Q: The target is the ribosome hibernation promoting factor from Gemmatimonadota, with this sequence: MRISMTARHFELSDTLRRHVENRLAGLDKYHQRATRVEVTLTDEKREKRVEAHAFVDGDHDIHAEASASDFRTAVNRLSEKLGRQMKRRRDRRVNHKAPRLNEQIPTQEGVEGSES

The starting binder is this minibinder: QSLEDDREDLIYYAGEFAKSKDEKERLVRVIKGGTAEEAAALLARARRGLPADSFEEFAKIFRRYLPMRQ

Modelled complex:
């Protein structure tokens, strides 16, 4: 997995960069084969915002965002959101039910519940 | 995620609210192996020293970390 980071309105410290890498590397446990993750970290006055775009080989991209008072909290929340989406995608494939009309194209994301 | 990752997060947060190097070293010792009374004091200290959302993340991690650190 390749991770690229763009920092906006602040200087990205080595400590924060390493934290992002460590948290996103932990997502490999979901076996979604994310080939590249683009992370944007933005310092907006009263909030730290983080966004991620994960490119998954042979599947649709995964997007997430989070905000918090500090970047570590925001990155941890982002990682949890990405992890939930990856787990749901994996679980849908494992939990296949009997097929219906097989001439239809698959529904991509119609089964995700509300996000809290 | 792992015990080590949680410990690193807790140490990061302690560094954000500690007022001195000596205080940070004391807080780190509590994170690694302090008593239950010291852990409760650490939570109270973090609540005073962190923004509310940062404290909620710290507390979540600390509560899952404590029973697993040994």
């Amino acid at each position: 997995m390749r991770i690229s980071m763009t920092a906006r309105h602040f200087e990205l410290s080595d400590t924060l960069r390493r934290h992002v890498e460590n948290r996103l590397a932990g997502l490999d446990k979901y076996h979604q084969r994310a080939t590249r993750v683009e992370v944007t970290l933005t310092d907006e006055k009263r909030e730290k915002r983080v966004e991620a775009h994960a490119f998954v080989d042979g599947d649709h991209d995964i997007h997430a965002e989070a905000s918090a008072s500090d970047f570590r909290t925001a990155v941890n929340r982002l990682s949890e959101k990405l992890g939930r989406q990856m787990k749901r995608r994996r679980d849908r494939r494992v939990n296949h039910k009997a097929p219906r009309l097989n001439e239809q194209i698959p529904t991509q994301e119609g089964v995700e519940g509300s996000e809290s | 995620q792992s015990l080590e990752d949680d410990r690193e997060d807790l140490i990061y947060y302690a560094g954000e609210f500690a007022k001195s190097k000596d205080e940070k070293e004391r807080l780190v010792r509590v994170i690694k192996g302090g008593t239950a009374e010291e852990a409760a004091a650490l939570l109270a200290r973090a609540r005073r020293g962190l923004p509310a959302d940062s404290f909620e993340e710290f507390a979540k991690i600390f509560r899952r970390y404590l029973p697993m650190r040994q």

A: Every structure and outcome here is a model's prediction, untested by experiment.

Q: The binder's Tyr12, in helix 1, rests against the target's Arg72. Can you tell me whether Tyr12Phe improves affinity?

A: No, predicted affinity drops, so the starting design remains the running best. Phe12 lies against target Asp70 and Arg72, and binder Tyr13 gains contact with Asp70, but binder Asp9 loses its hydrogen bond to target Asn76. That loss may contribute, though the contacts give no clear explanation.

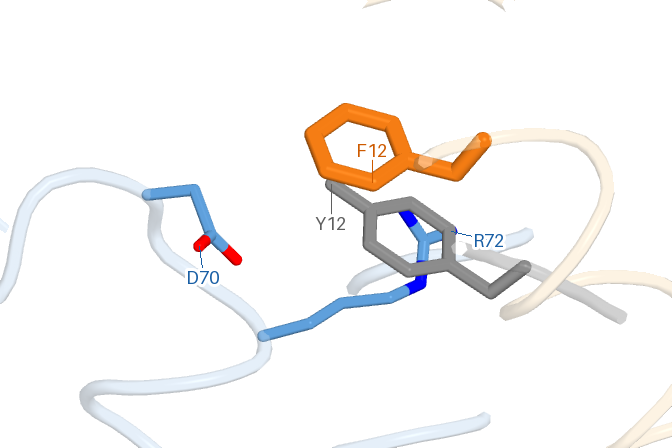
Tyr12Phe beside target Asp70 and Arg72, with the old side chain in gray, the new one in orange and target residues in blue. The close-ups each come from a single predicted structure, whose polar contacts are dashed; the text goes by what most predictions agree on, which may be fewer bonds.

Q: Binder Asp9, also in helix 1, forms salt bridges with target Arg23 and Arg72 and a hydrogen bond with Asn76. Does Asp9Ser help or hurt?

A: It helps in the prediction, and this candidate becomes the running best. Ser9 touches and hydrogen-bonds to Arg72. Binder Asp5 gains a hydrogen bond to target His19, while binder Tyr12 and Tyr13 both engage target Asp70. A small, neutral side chain may let the helix settle more comfortably, outweighing the lost salt bridges.

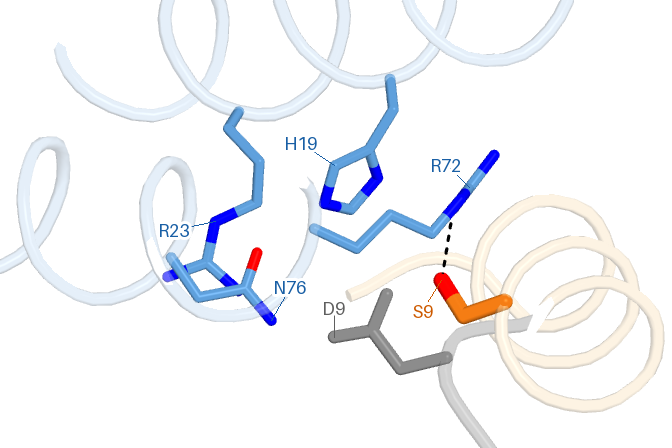
Asp9Ser with target His19, Arg23, Arg72 and Asn76.

Q: Binder Arg7, in helix 1, has no steady contact with the target. With Arg7Met, would the binder hold on more firmly?

A: Yes, more firmly by prediction, and Met7 joins Ser9 in the running best. Methionine makes no steady contact either. Binder Arg64 no longer sits near the like charge of target Arg23, but any benefit of the mutation appears indirect.

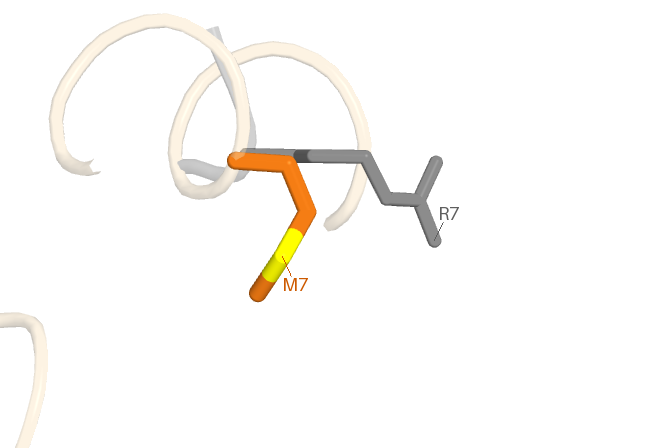
Arg7Met, with no target residue close enough to be drawn.

Q: Binder Tyr12 now leans on both Asp70 and Arg72 of the target. In this background, is Tyr12Phe bad news for binding?

A: No, the predicted news is neutral, and the running best keeps tyrosine. Phe12 touches the same residues, and binder Asp5 gains contact with target Asn22. The ring seems to do the work here, and the cost of removing its hydroxyl evidently depends on the surrounding sequence.

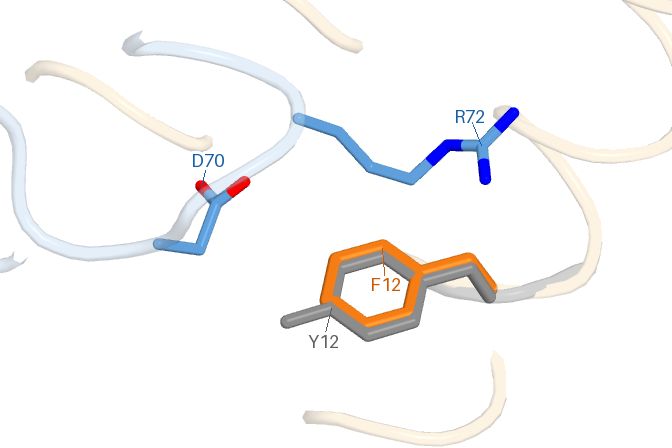
Tyr12Phe with target Asp70 and Arg72.

Q: Binder Glu8, in helix 1, forms a salt bridge with target Arg18. In helix 4, Asp53 hydrogen-bonds to target Ser69, including its backbone, and Glu57 touches target Thr73 and bonds to Asn76. Does Glu8Gln+Asp53Tyr+Glu57Ser strengthen the hold?

A: No, predicted binding gets much weaker, and the candidate is dropped. The model cannot place it reliably on the target. Losing three acidic side chains plausibly undermines both helices' attachment, but their individual effects cannot be separated.

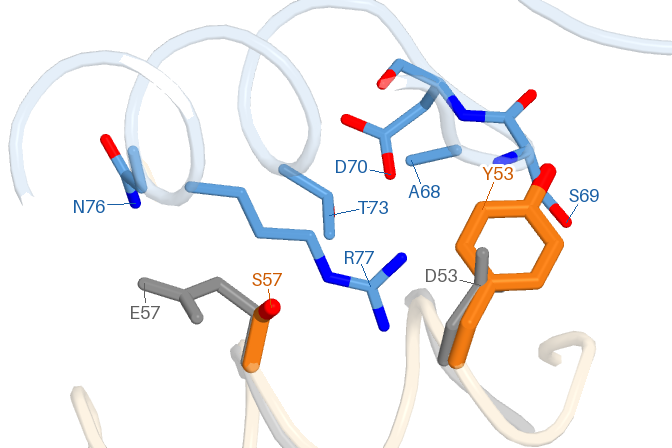
Asp53Tyr and Glu57Ser laid onto the earlier design's pose, with target Ala68, Ser69, Asp70, Thr73, Asn76 and Arg77.

Q: Binder Ser2, in the opening loop, and Ile61, in helix 4, have no steady target contacts, while Tyr12 still touches target Asp70 and Arg72. Would you expect Ser2Met+Tyr12Phe+Ile61Thr to loosen the hold?

A: No, it is predicted to tighten it, and all three mutations enter the running best. Phe12 keeps the ring's contacts, while Met2 and Thr61 have no steady ones. Binder Asp5 gains contact with target Asn22 and a salt bridge with Arg23, although binder Glu57 comes near the like charge of target Glu80. Better seating of Asp5 may explain the gain. Tyr12Phe alone is neutral in this background, and no single mutation can take the credit.

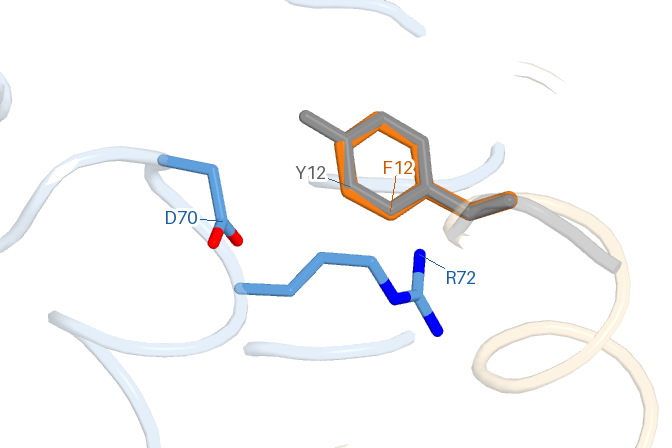
Tyr12Phe, from the triple mutation, with target Asp70 and Arg72.

Q: Binder Asp53 nestles against Ser69 in a target loop and hydrogen-bonds to it. Can you tell me whether Asp53Gln improves affinity?

A: No, predicted affinity drops sharply, and Asp53 stays. No dependable binding arrangement emerges. Glutamine can form hydrogen bonds, but it is longer and uncharged, so the site probably depends on aspartate's short reach, its charge or both.

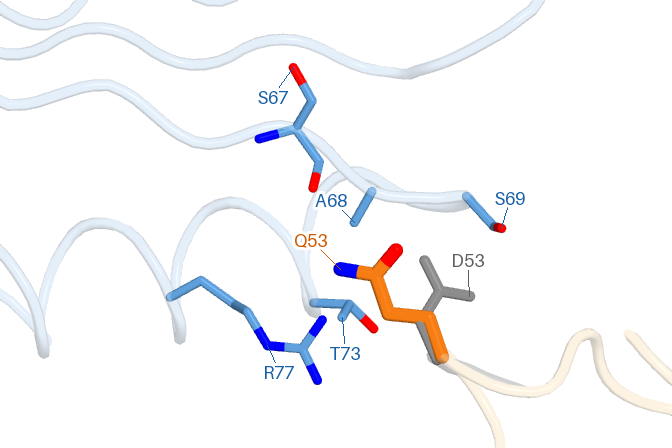
Asp53Gln laid onto the earlier design's pose, with target Ser67, Ala68, Ser69, Thr73 and Arg77.

Q: Binder Asp5, in helix 1, hydrogen-bonds to target His19 and Asn22 and forms salt bridges with Arg23 and Arg72. Phe12 rests on target Asp70 and Arg72, and Glu56, in helix 4, only grazes target Arg77. Does Asp5Glu+Phe12Val+Glu56Asp help or hurt?

A: It hurts badly in the prediction, so none of these is kept. The binder's position becomes uncertain. All charges are preserved, which points to shape: glutamate may overreach at position 5, or valine may be too small to replace the ring. This candidate cannot tell us which mutation matters most.

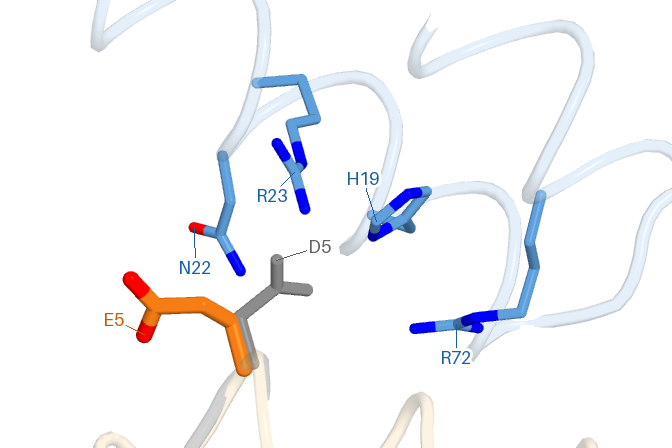
Asp5Glu laid onto the earlier design's pose, with target His19, Asn22, Arg23 and Arg72.

Q: Besides Asp5 with that polar network, the binder has Pro51, in a loop, touching target Ser69, and Ser54, in helix 4, hydrogen-bonded to target Asp70. With Asp5Thr+Pro51Gln+Ser54His, would it hold on more firmly?

A: No, far less firmly by prediction, and the running best stands. The model finds no convincing placement. Threonine cannot form salt bridges, glutamine lacks proline's rigidity, and histidine is much bulkier than serine. Any of these could be responsible.

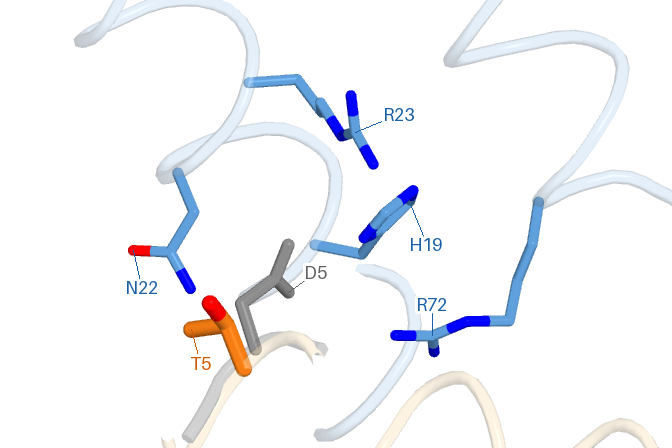
Asp5Thr laid onto the earlier design's pose, with target His19, Asn22, Arg23 and Arg72.

Q: The binder's Phe12 ring lies against target Asp70 and Arg72. Is Phe12Asp bad news for binding?

A: Yes, predicted binding suffers greatly, and Phe12 is retained. The complex no longer takes a well-defined form. Although aspartate could in principle pair with Arg72, it removes a broad packing surface and would put a negative charge near Asp70, both likely costs.

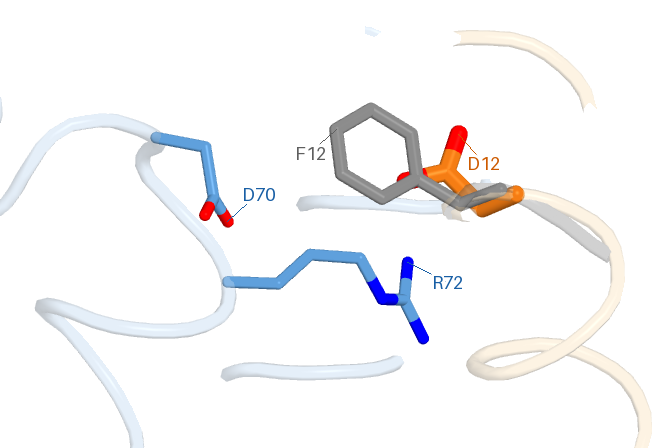
Phe12Asp laid onto the earlier design's pose, with target Asp70 and Arg72.

Q: Back to binder Asp5, among the target's His19, Asn22, Arg23 and Arg72. Does Asp5Lys strengthen the hold?

A: No, predicted binding gets far weaker, so Asp5 remains. Lys5 merely brushes Asn22 and Arg72, with the hydrogen bonds and salt bridges gone. A long, positive side chain is probably a poor match for a site lined with arginines.

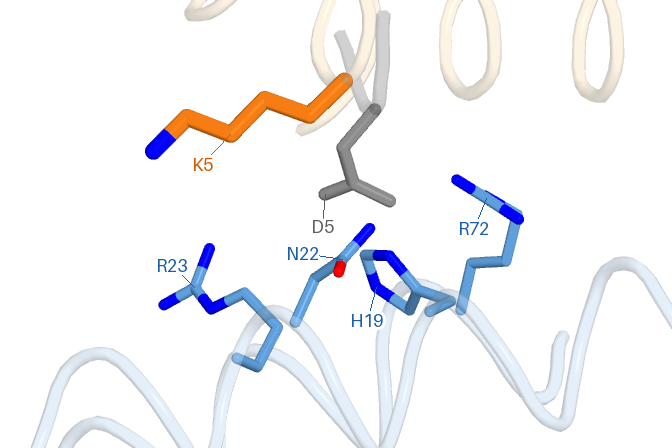
Asp5Lys with target His19, Asn22, Arg23 and Arg72.

Q: Binder Asp6, in helix 1, has only a faint contact with target Arg23. Phe12 touches target Asp70 and Arg72, and Glu57 meets target Thr73 and Asn76, close to Glu80. Would you expect Asp6Arg+Phe12Asp+Glu57Ser to loosen the hold?

A: Yes, the predicted hold loosens greatly, and the candidate is set aside. It has no trustworthy docked position. Phe12Asp is already very damaging alone, so this says little about the other two mutations.

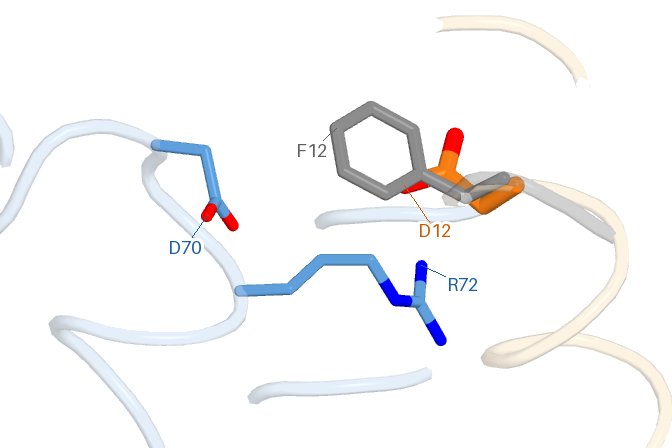
Phe12Asp, from the triple mutation, laid onto the earlier design's pose with target Asp70 and Arg72.

Q: Binder Tyr13, in helix 1, rests on target Asp70 and hydrogen-bonds to it and to Thr73, including the Thr73 backbone. Can you tell me whether Tyr13Phe improves affinity?

A: No, predicted affinity drops, and Tyr13 is kept. Phe13 still touches Asp70, but the hydrogen bonds vanish. Binder Glu57 is no longer close to target Glu80, which apparently does not compensate. Unlike at position 12, the hydroxyl here has clear partners, and losing them probably explains the decline.

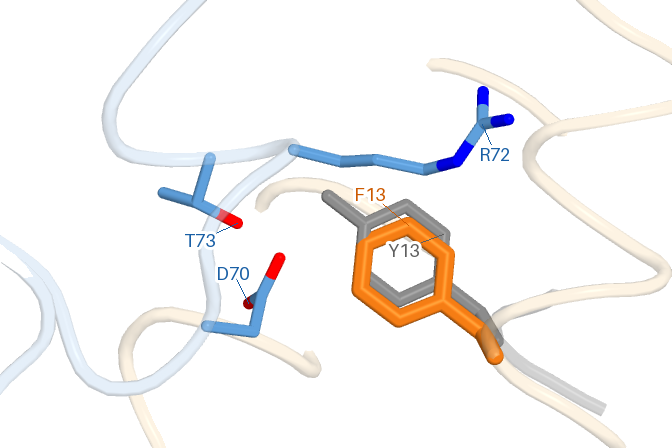
Tyr13Phe with target Asp70, Arg72 and Thr73.

Q: Binder Ser9 hydrogen-bonds to target Arg72, while Met7 and Thr61 have no steady target contact. Does Met7Glu+Ser9Glu+Thr61Ile help or hurt?

A: It is predicted to hurt a great deal, leaving the running best unchanged. Glu9 touches target His19, forms a salt bridge with Arg23 and bonds to Asn76. Glu7 makes no steady contact, and Ile61 just skims Asn76. Meanwhile, binder Asp5 loses its hold on target His19 and Asn22. An acid at position 9 may compete with Asp5, which would fit the gain from Asp9Ser, though the other mutations could contribute.

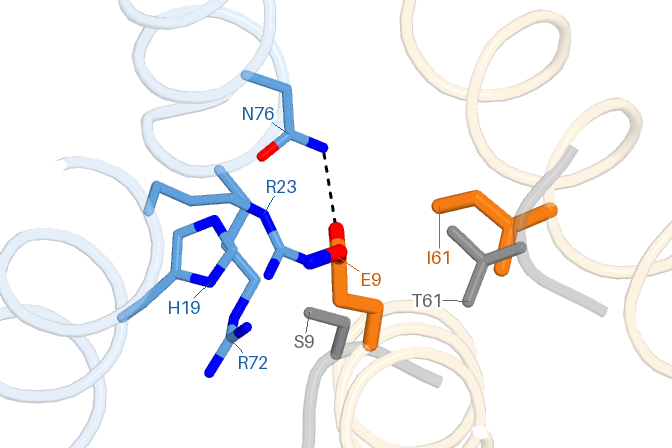
Ser9Glu and Thr61Ile with target His19, Arg23, Arg72 and Asn76.

Q: Binder Lys60, in helix 4, forms a salt bridge with target Glu80. With Lys60Arg, would the binder hold on more firmly?

A: No, about as firmly as before by prediction, so Lys60 stays. Arg60 loses the salt bridge and sits near the like charge of target Arg23. Since this costs so little, the bridge is probably a minor contributor.

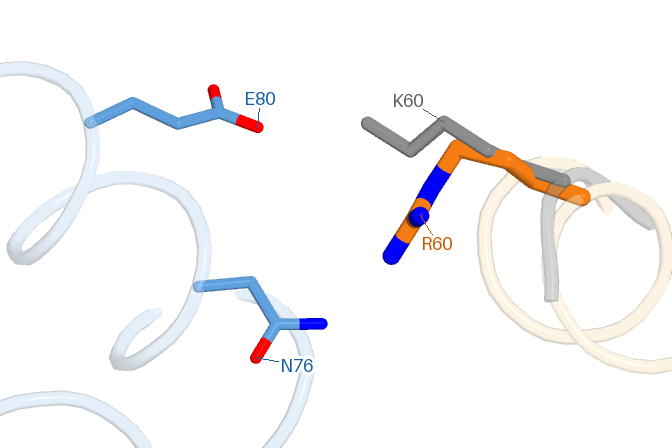
Lys60Arg with target Asn76 and Glu80.

Q: Binder Asp53 still makes its hydrogen bonds to target Ser69. Is Asp53His bad news for binding?

A: Yes, predicted binding suffers heavily, and the mutation is discarded. The model cannot settle on how this candidate binds. Like glutamine and tyrosine, histidine is larger than aspartate and lacks its negative charge, again suggesting that the loop needs a compact acid.

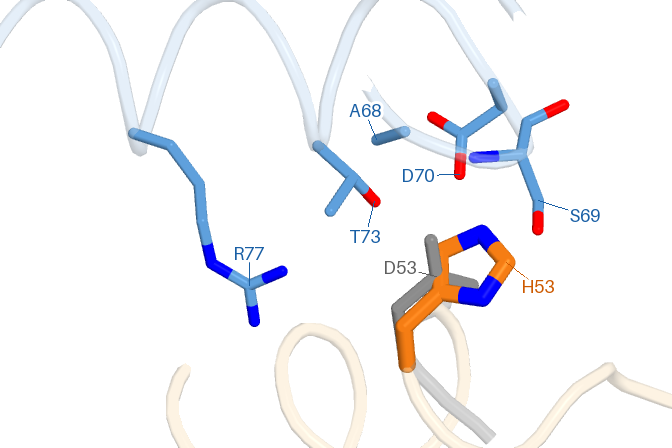
Asp53His laid onto the earlier design's pose, with target Ala68, Ser69, Asp70, Thr73 and Arg77.

Q: Which design is the best overall?

A: The one carrying Ser2Met+Arg7Met+Asp9Ser+Tyr12Phe+Ile61Thr. It is predicted to bind far better than the start, and its interface is modelled with confidence. Its sequence is: QMLEDDMESLIFYAGEFAKSKDEKERLVRVIKGGTAEEAAALLARARRGLPADSFEEFAKTFRRYLPMRQ

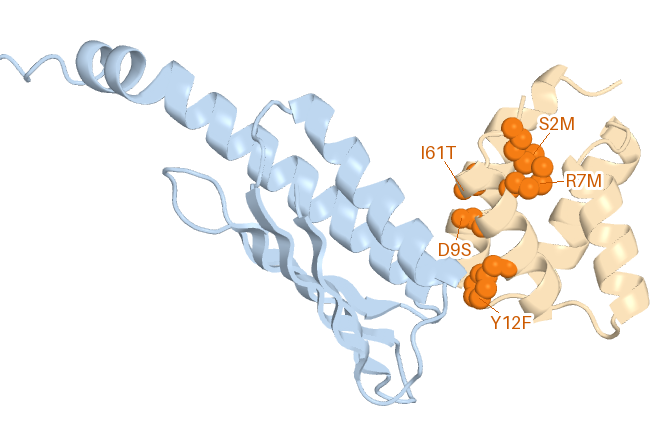
The whole final complex, with the target in pale blue, the binder in pale orange and side chains that differ from the start as orange spheres.

Q: What does this target want from a binder?

A: The predictions favor short acids at two anchors: binder Asp5 among target His19, Asn22, Arg23 and Arg72, and binder Asp53 against target Ser69. They also favor a small, neutral residue at binder position 9, an aromatic ring at 12 against target Asp70 and Arg72, and tyrosine at 13, whose hydroxyl can bond to target Asp70 and Thr73.

Binder Glu8, Pro51, Ser54 and Glu57 add supporting contacts, though none is varied alone. Position 60 tolerates lysine or arginine, and methionine is favored over arginine at 7 despite making no steady contact. The predictions argue against lysine at 5, an acid at 9 or 12, removing the hydroxyl at 13, and larger, uncharged residues at 53.